Minibinder variants against an archaeal HD/PDEase domain-containing protein

The target is an HD/PDEase domain-containing protein from Archaea.

Target sequence: MLIKDVENFAKEKHKDQVRKFVGEPYFSHLENVSNIVKEYVQKENKEEMIAIALLHDILENTKTTEEELEKNFGNKIASIVKELTTDKTESEKIGKSEYLAKKLSDKRRVSDNALLIKLADRLDNVSDLHNGKNDFAKAYAKETNHIIDTVKKERKINKIHKELIGKIKGEIEKII

Starting binder: MKLTPEELEELEKEAAALIREMGLIASDNAVQIYNQILYDIVKSGLTLEEGLEYIRRKREEWRRRKRARQ

This is the structural model for those sequences.
Amino acid sequence: MLIKDVENFAKEKHKDQVRKFVGEPYFSHLENVSNIVKEYVQKENKEEMIAIALLHDILENTKTTEEELEKNFGNKIASIVKELTTDKTESEKIGKSEYLAKKLSDKRRVSDNALLIKLADRLDNVSDLHNGKNDFAKAYAKETNHIIDTVKKERKINKIHKELIGKIKGEIEKII
Amino acid sequence: MKLTPEELEELEKEAAALIREMGLIASDNAVQIYNQILYDIVKSGLTLEEGLEYIRRKREEWRRRKRARQ
Repeated sequence: MLIKDVENFAKEKHKDQVRKFVGEPYFSHLENVSNIVKEYVQKENKEEMIAIALLHDILENTKTTEEELEKNFGNKIASIVKELTTDKTESEKIGKSEYLAKKLSDKRRVSDNALLIKLADRLDNVSDLHNGKNDFAKAYAKETNHIIDTVKKERKINKIHKELIGKIKGEIEKII
Repeated sequence: MKLTPEELEELEKEAAALIREMGLIASDNAVQIYNQILYDIVKSGLTLEEGLEYIRRKREEWRRRKRARQ
């Protein structure tokens, strides 16, 4: 598996999405998340974790199917990307904030590696809220605080998780 | 670009209000949805009034889909 092929696949599937006012492609978010993940992962898992980071939103945000992911990248990568994808029925039933707090706190639903990717994803999103004085940024920061405080309370987390949470908390403090 | 900083701030508030009405503030996609709305307005060269109408149409589309799910 070549990381360049994963990048090209993700770029094509997300090609009509943008990240910022000035038209930065959505792939820049995926690239940022992959770079955060690259900083923390062990050498033997590195390529796999980078691939998952680049693909983490593909079932959520594109027409790509789980079967297409399995055929292109194998069952392990497809399974973890599925793990990262919202259960819309449960999310609508209990609300997004509570859904994420419960799901990410449950190691049986979200593995330590999947949690790492979710934290890197949240860090990049929080970091992207420049001039964080508007209502959206403050609300997003408050909901993020709730989610990560619940994860810290309800789940045994590793050193990497703690470091990413510390960075997320640092970005939230610039907003609130 | 035709929008002043003050006009852009008003559009930001309306986009945020839409995302809150949708119940999506906490979602992993919230920032992406927020940015997409504002990007569509800016890229299209819309005035403040046209941008507000764009957001209003998105709100009505979402409300229609919500009613259809009942």

Every structure and effect described here is computed, not measured.

1. R20E, predicted call: no difference. Arg20, in the binder's first helix, only grazes target Asp135 and Ala139, and glutamate makes no lasting contact. The charge probably matters little this far out on the rim. The starting design remains the reference.

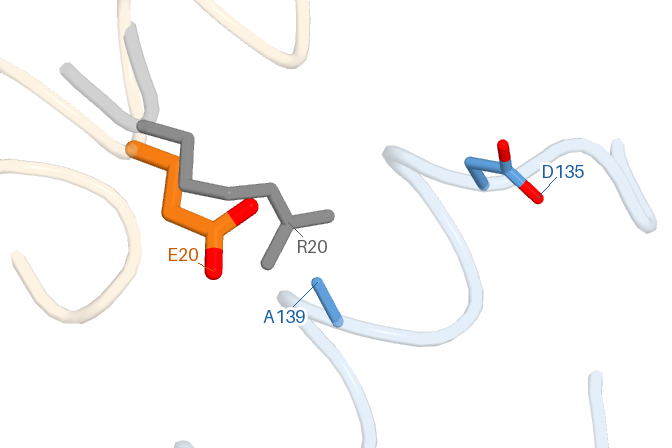
R20E near target Asp135 and Ala139, with the old side chain gray, the new one orange and target residues blue. These views use one predicted model apiece and draw its polar contacts as dashes; some don't hold up in repeat predictions, and the text doesn't count them.

2. In the A30I+Y34S+L38F variant, predicted recognition of the target is much poorer. In the reference's second helix, Ala30 lies against target Phe136 and Tyr140, Tyr34 against Phe136, and Leu38 against Phe21. The variant has no reliable placement. Added bulk at 30 or 38 and the missing ring at 34 are all plausible causes.

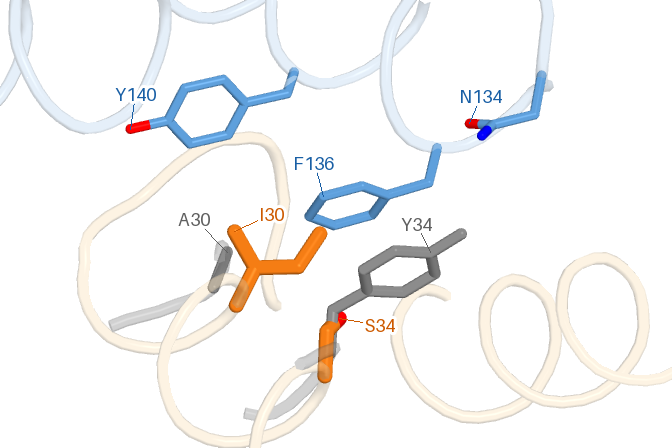
A30I+Y34S laid onto the reference pose, with target Phe136 and Tyr140.

3. G23F+I25L+N29D, compared with the reference, is predicted to reduce affinity sharply. All three sit in the binder's loop, where Gly23 brushes target Lys96, Ile25 rests on Phe136, Ala139 and Glu143, and Asn29 hydrogen-bonds to Asn61. The binding mode becomes uncertain. Losing glycine's flexibility, reshaping residue 25 or adding a charge could each contribute.

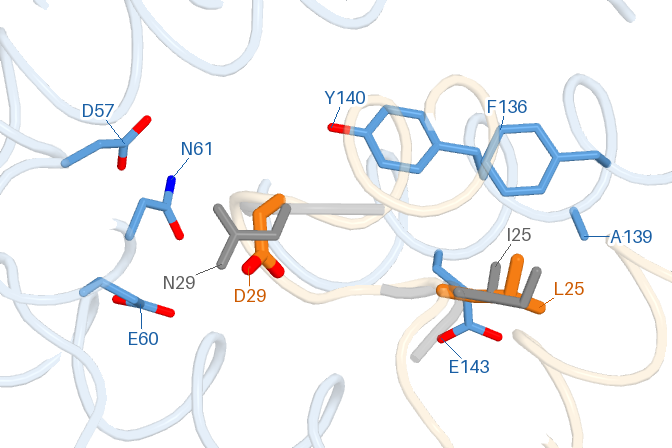
I25L+N29D with target Glu60, Asn61, Phe136, Ala139 and Glu143.

4. Due to Q36Y+L38A+Y39W, the modelled interaction is badly undermined. These binder residues face a target loop: Gln36 hydrogen-bonds to the Val18 backbone, Leu38 meets Phe21, and Tyr39 covers Val18, Phe21, Val22 and Gly23. No convincing complex emerges, perhaps because so much of the grip on that loop changes at once.

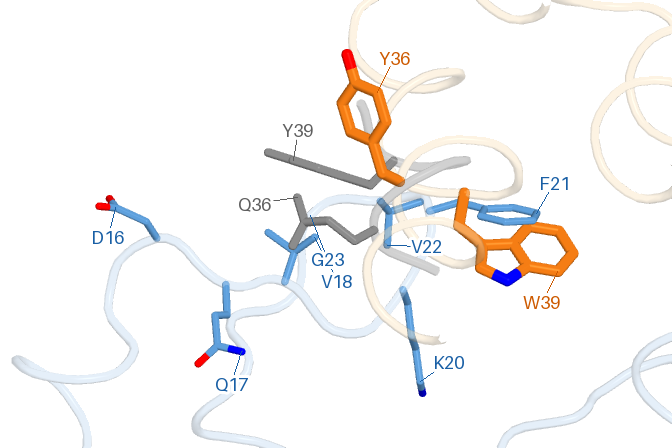
Q36Y+Y39W laid onto the reference pose, with target Val18, Phe21, Val22 and Gly23.

5. Our model suggests that E12I+V31F+R69Y strongly hinders recognition. Binder Glu12 and Arg69 only skim target Asn134 and Glu92, whereas Val31 nestles among Asn125, Leu129, Phe136 and Tyr140. The variant finds no dependable pose. Crowding by Phe31 is a reasonable suspect, though it is not tested alone.

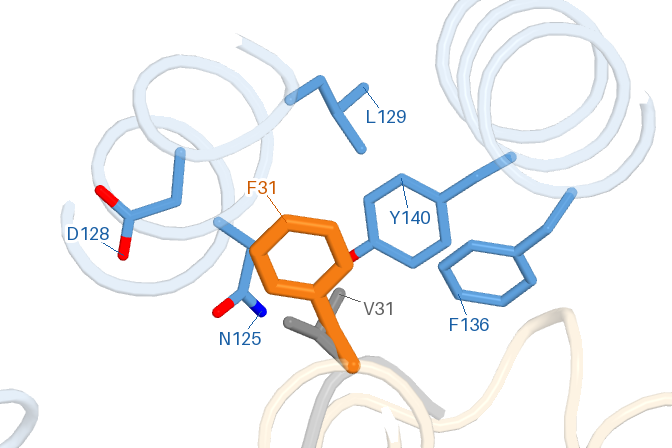
V31F among target Asn125, Leu129, Phe136 and Tyr140.

6. I25F, predicted call: much worse. This replacement alone leaves the binder without a credible pose. Isoleucine fits against target Phe136, Ala139 and Glu143, and the likely reading is that a broad, rigid ring cannot use the same space, even though it is also hydrophobic.

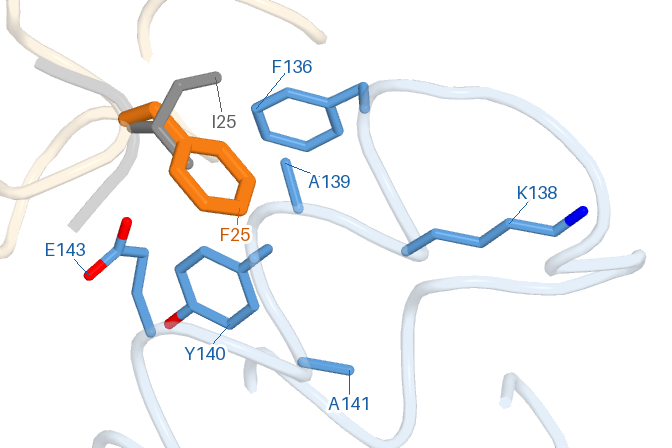
I25F laid onto the reference pose, with target Phe136, Ala139 and Glu143.

7. In the S27Y variant, predicted recognition is poorer. The binder's small Ser27 sits against target Lys96, and with tyrosine the placement is no longer reliable. An aromatic ring can lie along a lysine side chain, but this stretch of loop may lack the room.

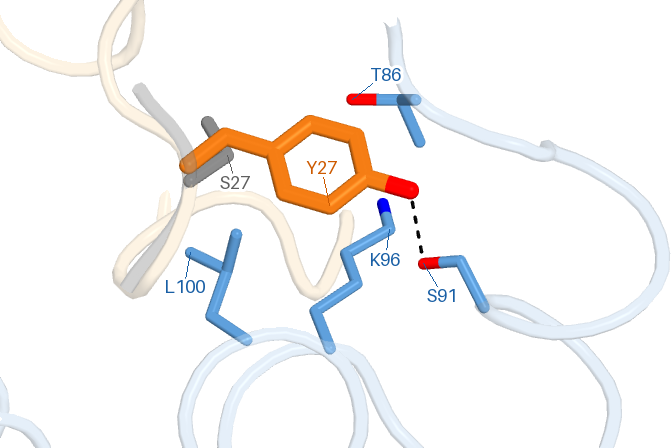
S27Y near target Lys96 and Leu100.

8. R20I+I25M+S27E is predicted to reduce affinity relative to the reference. Binder Ile20 now meets target Ala139, and the flexible Met25 keeps isoleucine's partners while adding Tyr140. Glu27 still touches Lys96 but comes close to target Glu60. Repulsion between those acids may outweigh the extra packing, although the replacements cannot be judged separately.

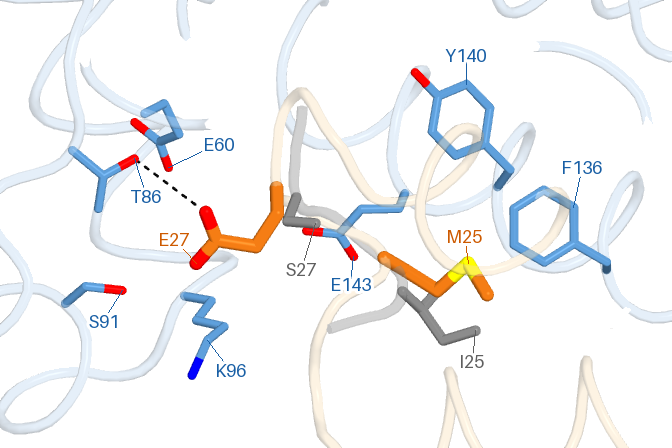
I25M+S27E with target Glu60, Lys96, Phe136, Tyr140 and Glu143.

9. Due to A16M+D28N+N35H, the modelled interaction is greatly reinforced, and this variant becomes the reference. Binder Asp28 forms salt bridges with target Lys118 and Arg122, but also sits near the like-charged Asp121. Neutral Asn28 hydrogen-bonds to Asp121, Arg122 and the Lys118 backbone, while its own backbone bonds to Asn125 and Tyr140. An amide can both donate and accept hydrogen bonds, which plausibly suits this mix of charges. Met16 reaches target Asp135 as well as Phe136, and His35 bonds to the backbone of target Lys20 where Asn35 used Arg19. Elsewhere, binder Gln32 gains a bond to the Val18 backbone and Val42 meets Phe21, while Ile19 leaves Phe136 and Tyr39 leaves Phe21. The gain belongs to the three replacements together.

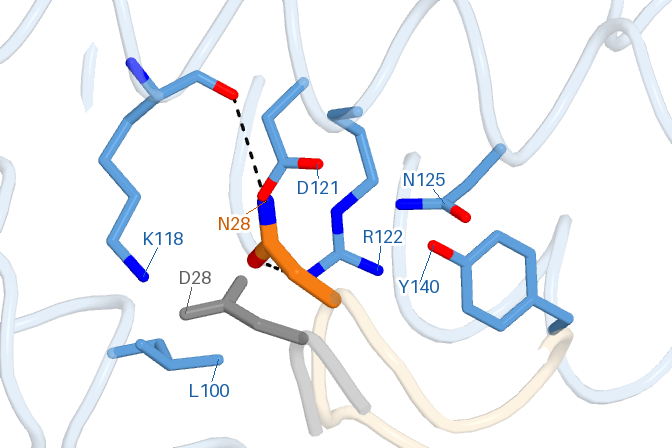
D28N with target Lys118, Asp121, Arg122, Asn125 and Tyr140.

10. Our model suggests that L38F strongly hinders recognition. Phenylalanine still touches target Phe21, but binder Gln32 loses its bond to the Val18 backbone and Val42 loses Phe21. New contacts, including binder Tyr34 with Phe21 and Glu12 with Asn134, do not compensate. The larger ring seems to shift how the helix meets the target loop.

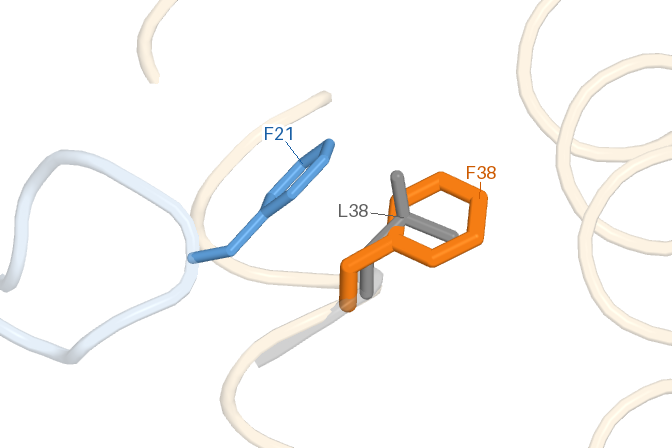
L38F beside target Phe21.

11. V31P, predicted call: better, and it is carried forward in the new reference. Proline keeps valine's target partners, Asn125, Leu129, Phe136 and Tyr140. Binder Asn28 adds packing against Lys118 and Gln32 against Arg19, while Asn29 gives up its bond to Asn61. Proline is often comfortable in a helix's first turn, so it may steady the backbone while still filling the pocket.

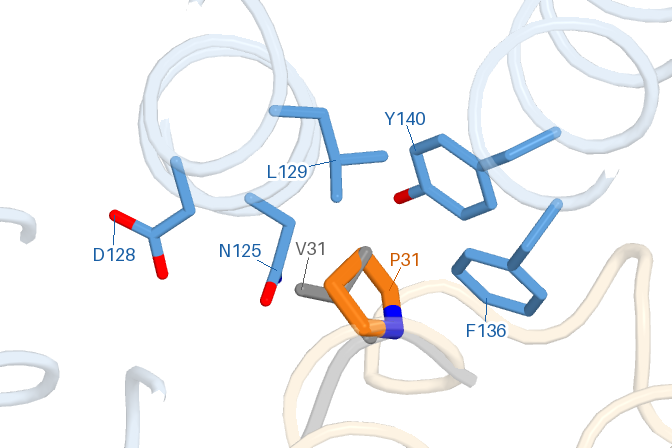
V31P among target Asn125, Leu129, Phe136 and Tyr140.

12. In the E12L+A26K+N29D variant, predicted recognition is much poorer, with no trustworthy pose. Binder Glu12 and Asn29 make only glancing contacts in the reference. Ala26, however, is tucked against target Lys96, Ser97 and Glu143, with its backbone bonded to Arg122. A long, charged lysine may not fit there, though the other replacements could share the blame.

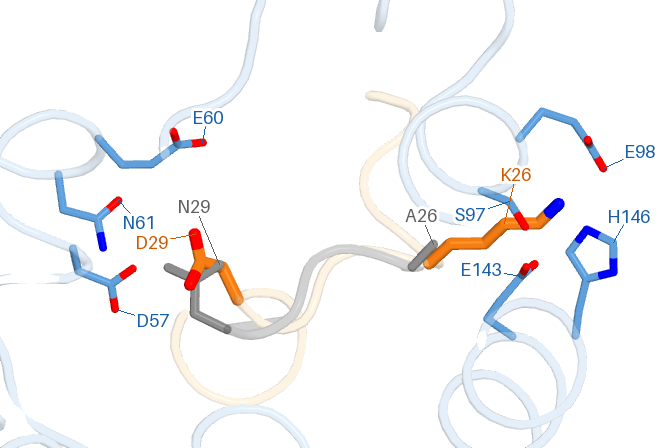
A26K+N29D laid onto the reference pose, with target Glu60, Asn61, Ser97 and Glu143.

13. A26G, compared with the reference, is predicted to reduce affinity. Glycine keeps the backbone bond to target Arg122 but loses the packing against Lys96, Ser97 and Glu143. Binder Gly23 and Ser27 pick up bonds to Lys96, and Ile25 touches Glu143, without making up the loss. Alanine's methyl probably fills a small hollow and restrains the loop.

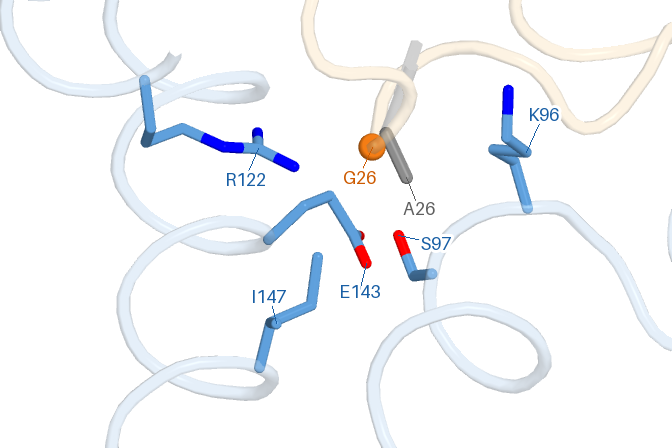
A26G with target Lys96, Ser97, Arg122 and Glu143.

14. Due to M16A, the modelled interaction is undermined. Restoring the binder's original alanine keeps contact with target Phe136 but gives up Asp135, and the return of binder Ile19 to Phe136 is not enough. This isolates a benefit from methionine, probably its longer reach across the target helix.

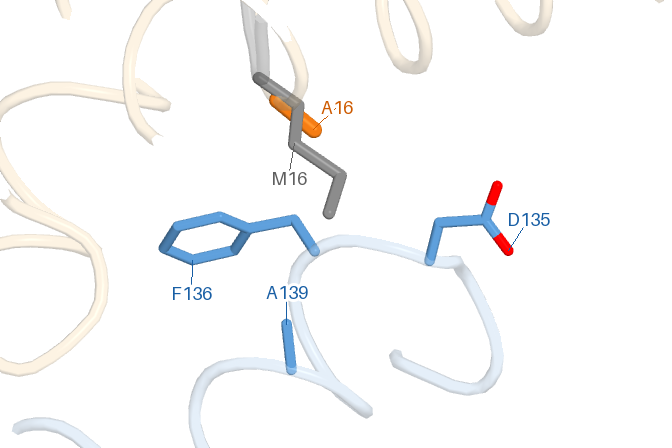
M16A with target Asp135, Phe136 and Ala139.

15. Our model suggests that M16H+P31W+Y39W strongly hinders recognition. The binder has no dependable placement after changes at Met16 on target Asp135 and Phe136, Pro31 in its pocket, and Tyr39 on Val18, Val22 and Gly23. Tryptophan at 31 may be too large, echoing variant 5, but again the aromatic arrives with other changes.

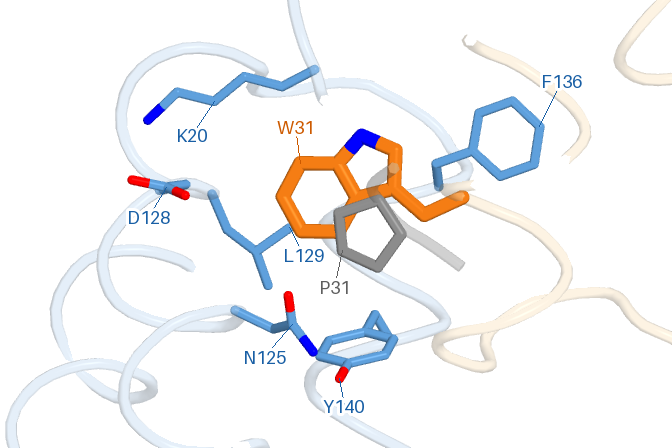
P31W among target Asn125, Leu129, Phe136 and Tyr140.

16. M16W+Q32N+Y39F, predicted call: much worse. Binder Trp16 keeps methionine's contacts and adds target Ala139. The shorter Asn32, though, loses glutamine's bond to the Val18 backbone and only brushes Arg19 and Tyr26. Phe39 keeps Val22 and Gly23 but lets go of Val18. A looser hold on the target loop is a plausible cause, without clearing Trp16.

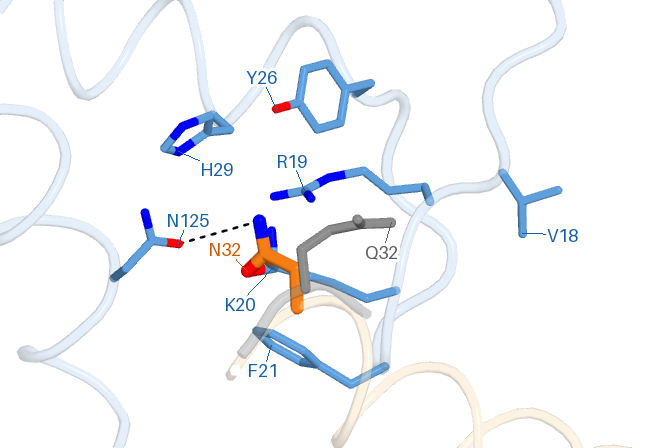
Q32N with target Val18, Arg19 and Tyr26.

17. In the A26L variant, predicted recognition is much poorer, and no reliable complex forms. Leucine presumably overfills the space that the binder's alanine occupies between target Lys96, Ser97 and Glu143. Taken with the glycine result, this suggests room for about one methyl group.

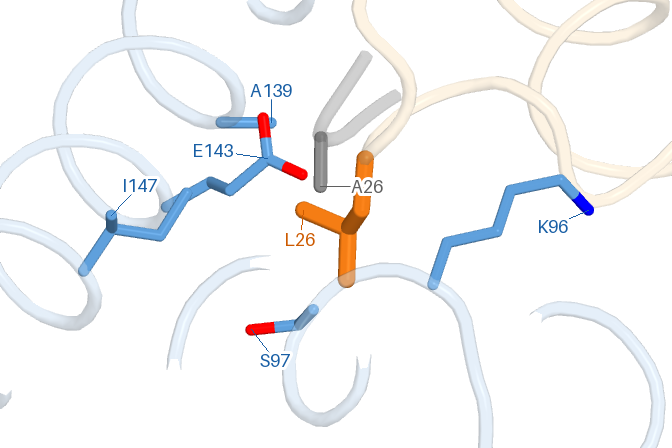
A26L with target Lys96, Ser97 and Glu143.

18. E12D is predicted to reduce affinity relative to the reference. Either acid at binder position 12 only grazes target Asn134, and binder Tyr39 even regains contact with Phe21. The contacts do not explain the decline.

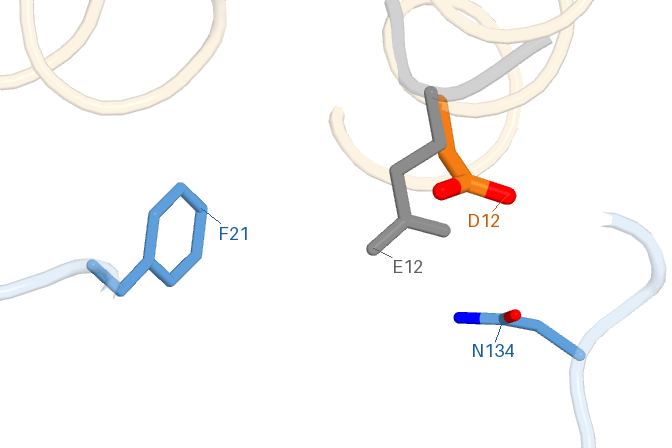
E12D near target Phe21 and Asn134.

The best design overall is variant 11, which carries A16M+D28N+V31P+N35H. It has a confidently modelled interface and is predicted to bind far better than the start.

Final binder: MKLTPEELEELEKEAMALIREMGLIASNNAPQIYHQILYDIVKSGLTLEEGLEYIRRKREEWRRRKRARQ

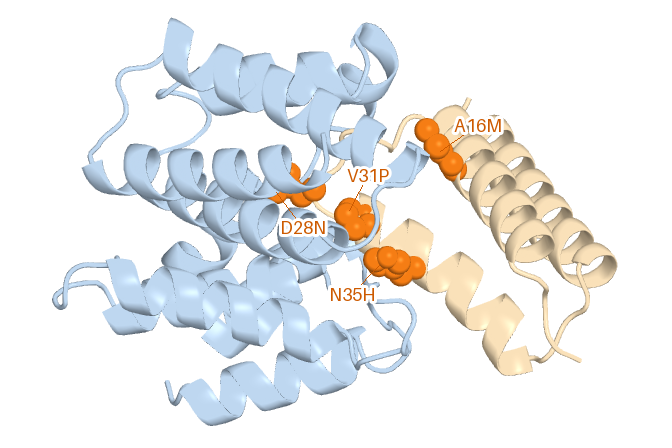
The final complex, with the target pale blue, the binder pale orange and the side chains that differ from the start as orange spheres.

For this target, the predictions favor a closely fitted loop followed by a helix with a compact start. In the binder's loop, that means aliphatic Ile25 against target Phe136 and Ala139, alanine at 26 and a small serine at 27. Neutral Asn28 appears to suit the mixed charges of target Lys118, Asp121 and Arg122, though it is only tested alongside other replacements.

Around target Phe136 and Tyr140, the predictions favor compact Ala30 and Pro31 on the binder, flanked by Tyr34 and the long, flexible Met16. The target loop from Val18 to Gly23 is held by binder Gln32 and Gln36, whose amides reach its backbone, and by packing from His35, Leu38 and Tyr39.

The clearest things to avoid are phenylalanine at binder positions 25 or 38, tyrosine at 27, glycine or leucine at 26, alanine at 16 and aspartate at 12. Combined variants also cast doubt on aromatics at 31, an acid at 27 or 29, and a shorter side chain at 32.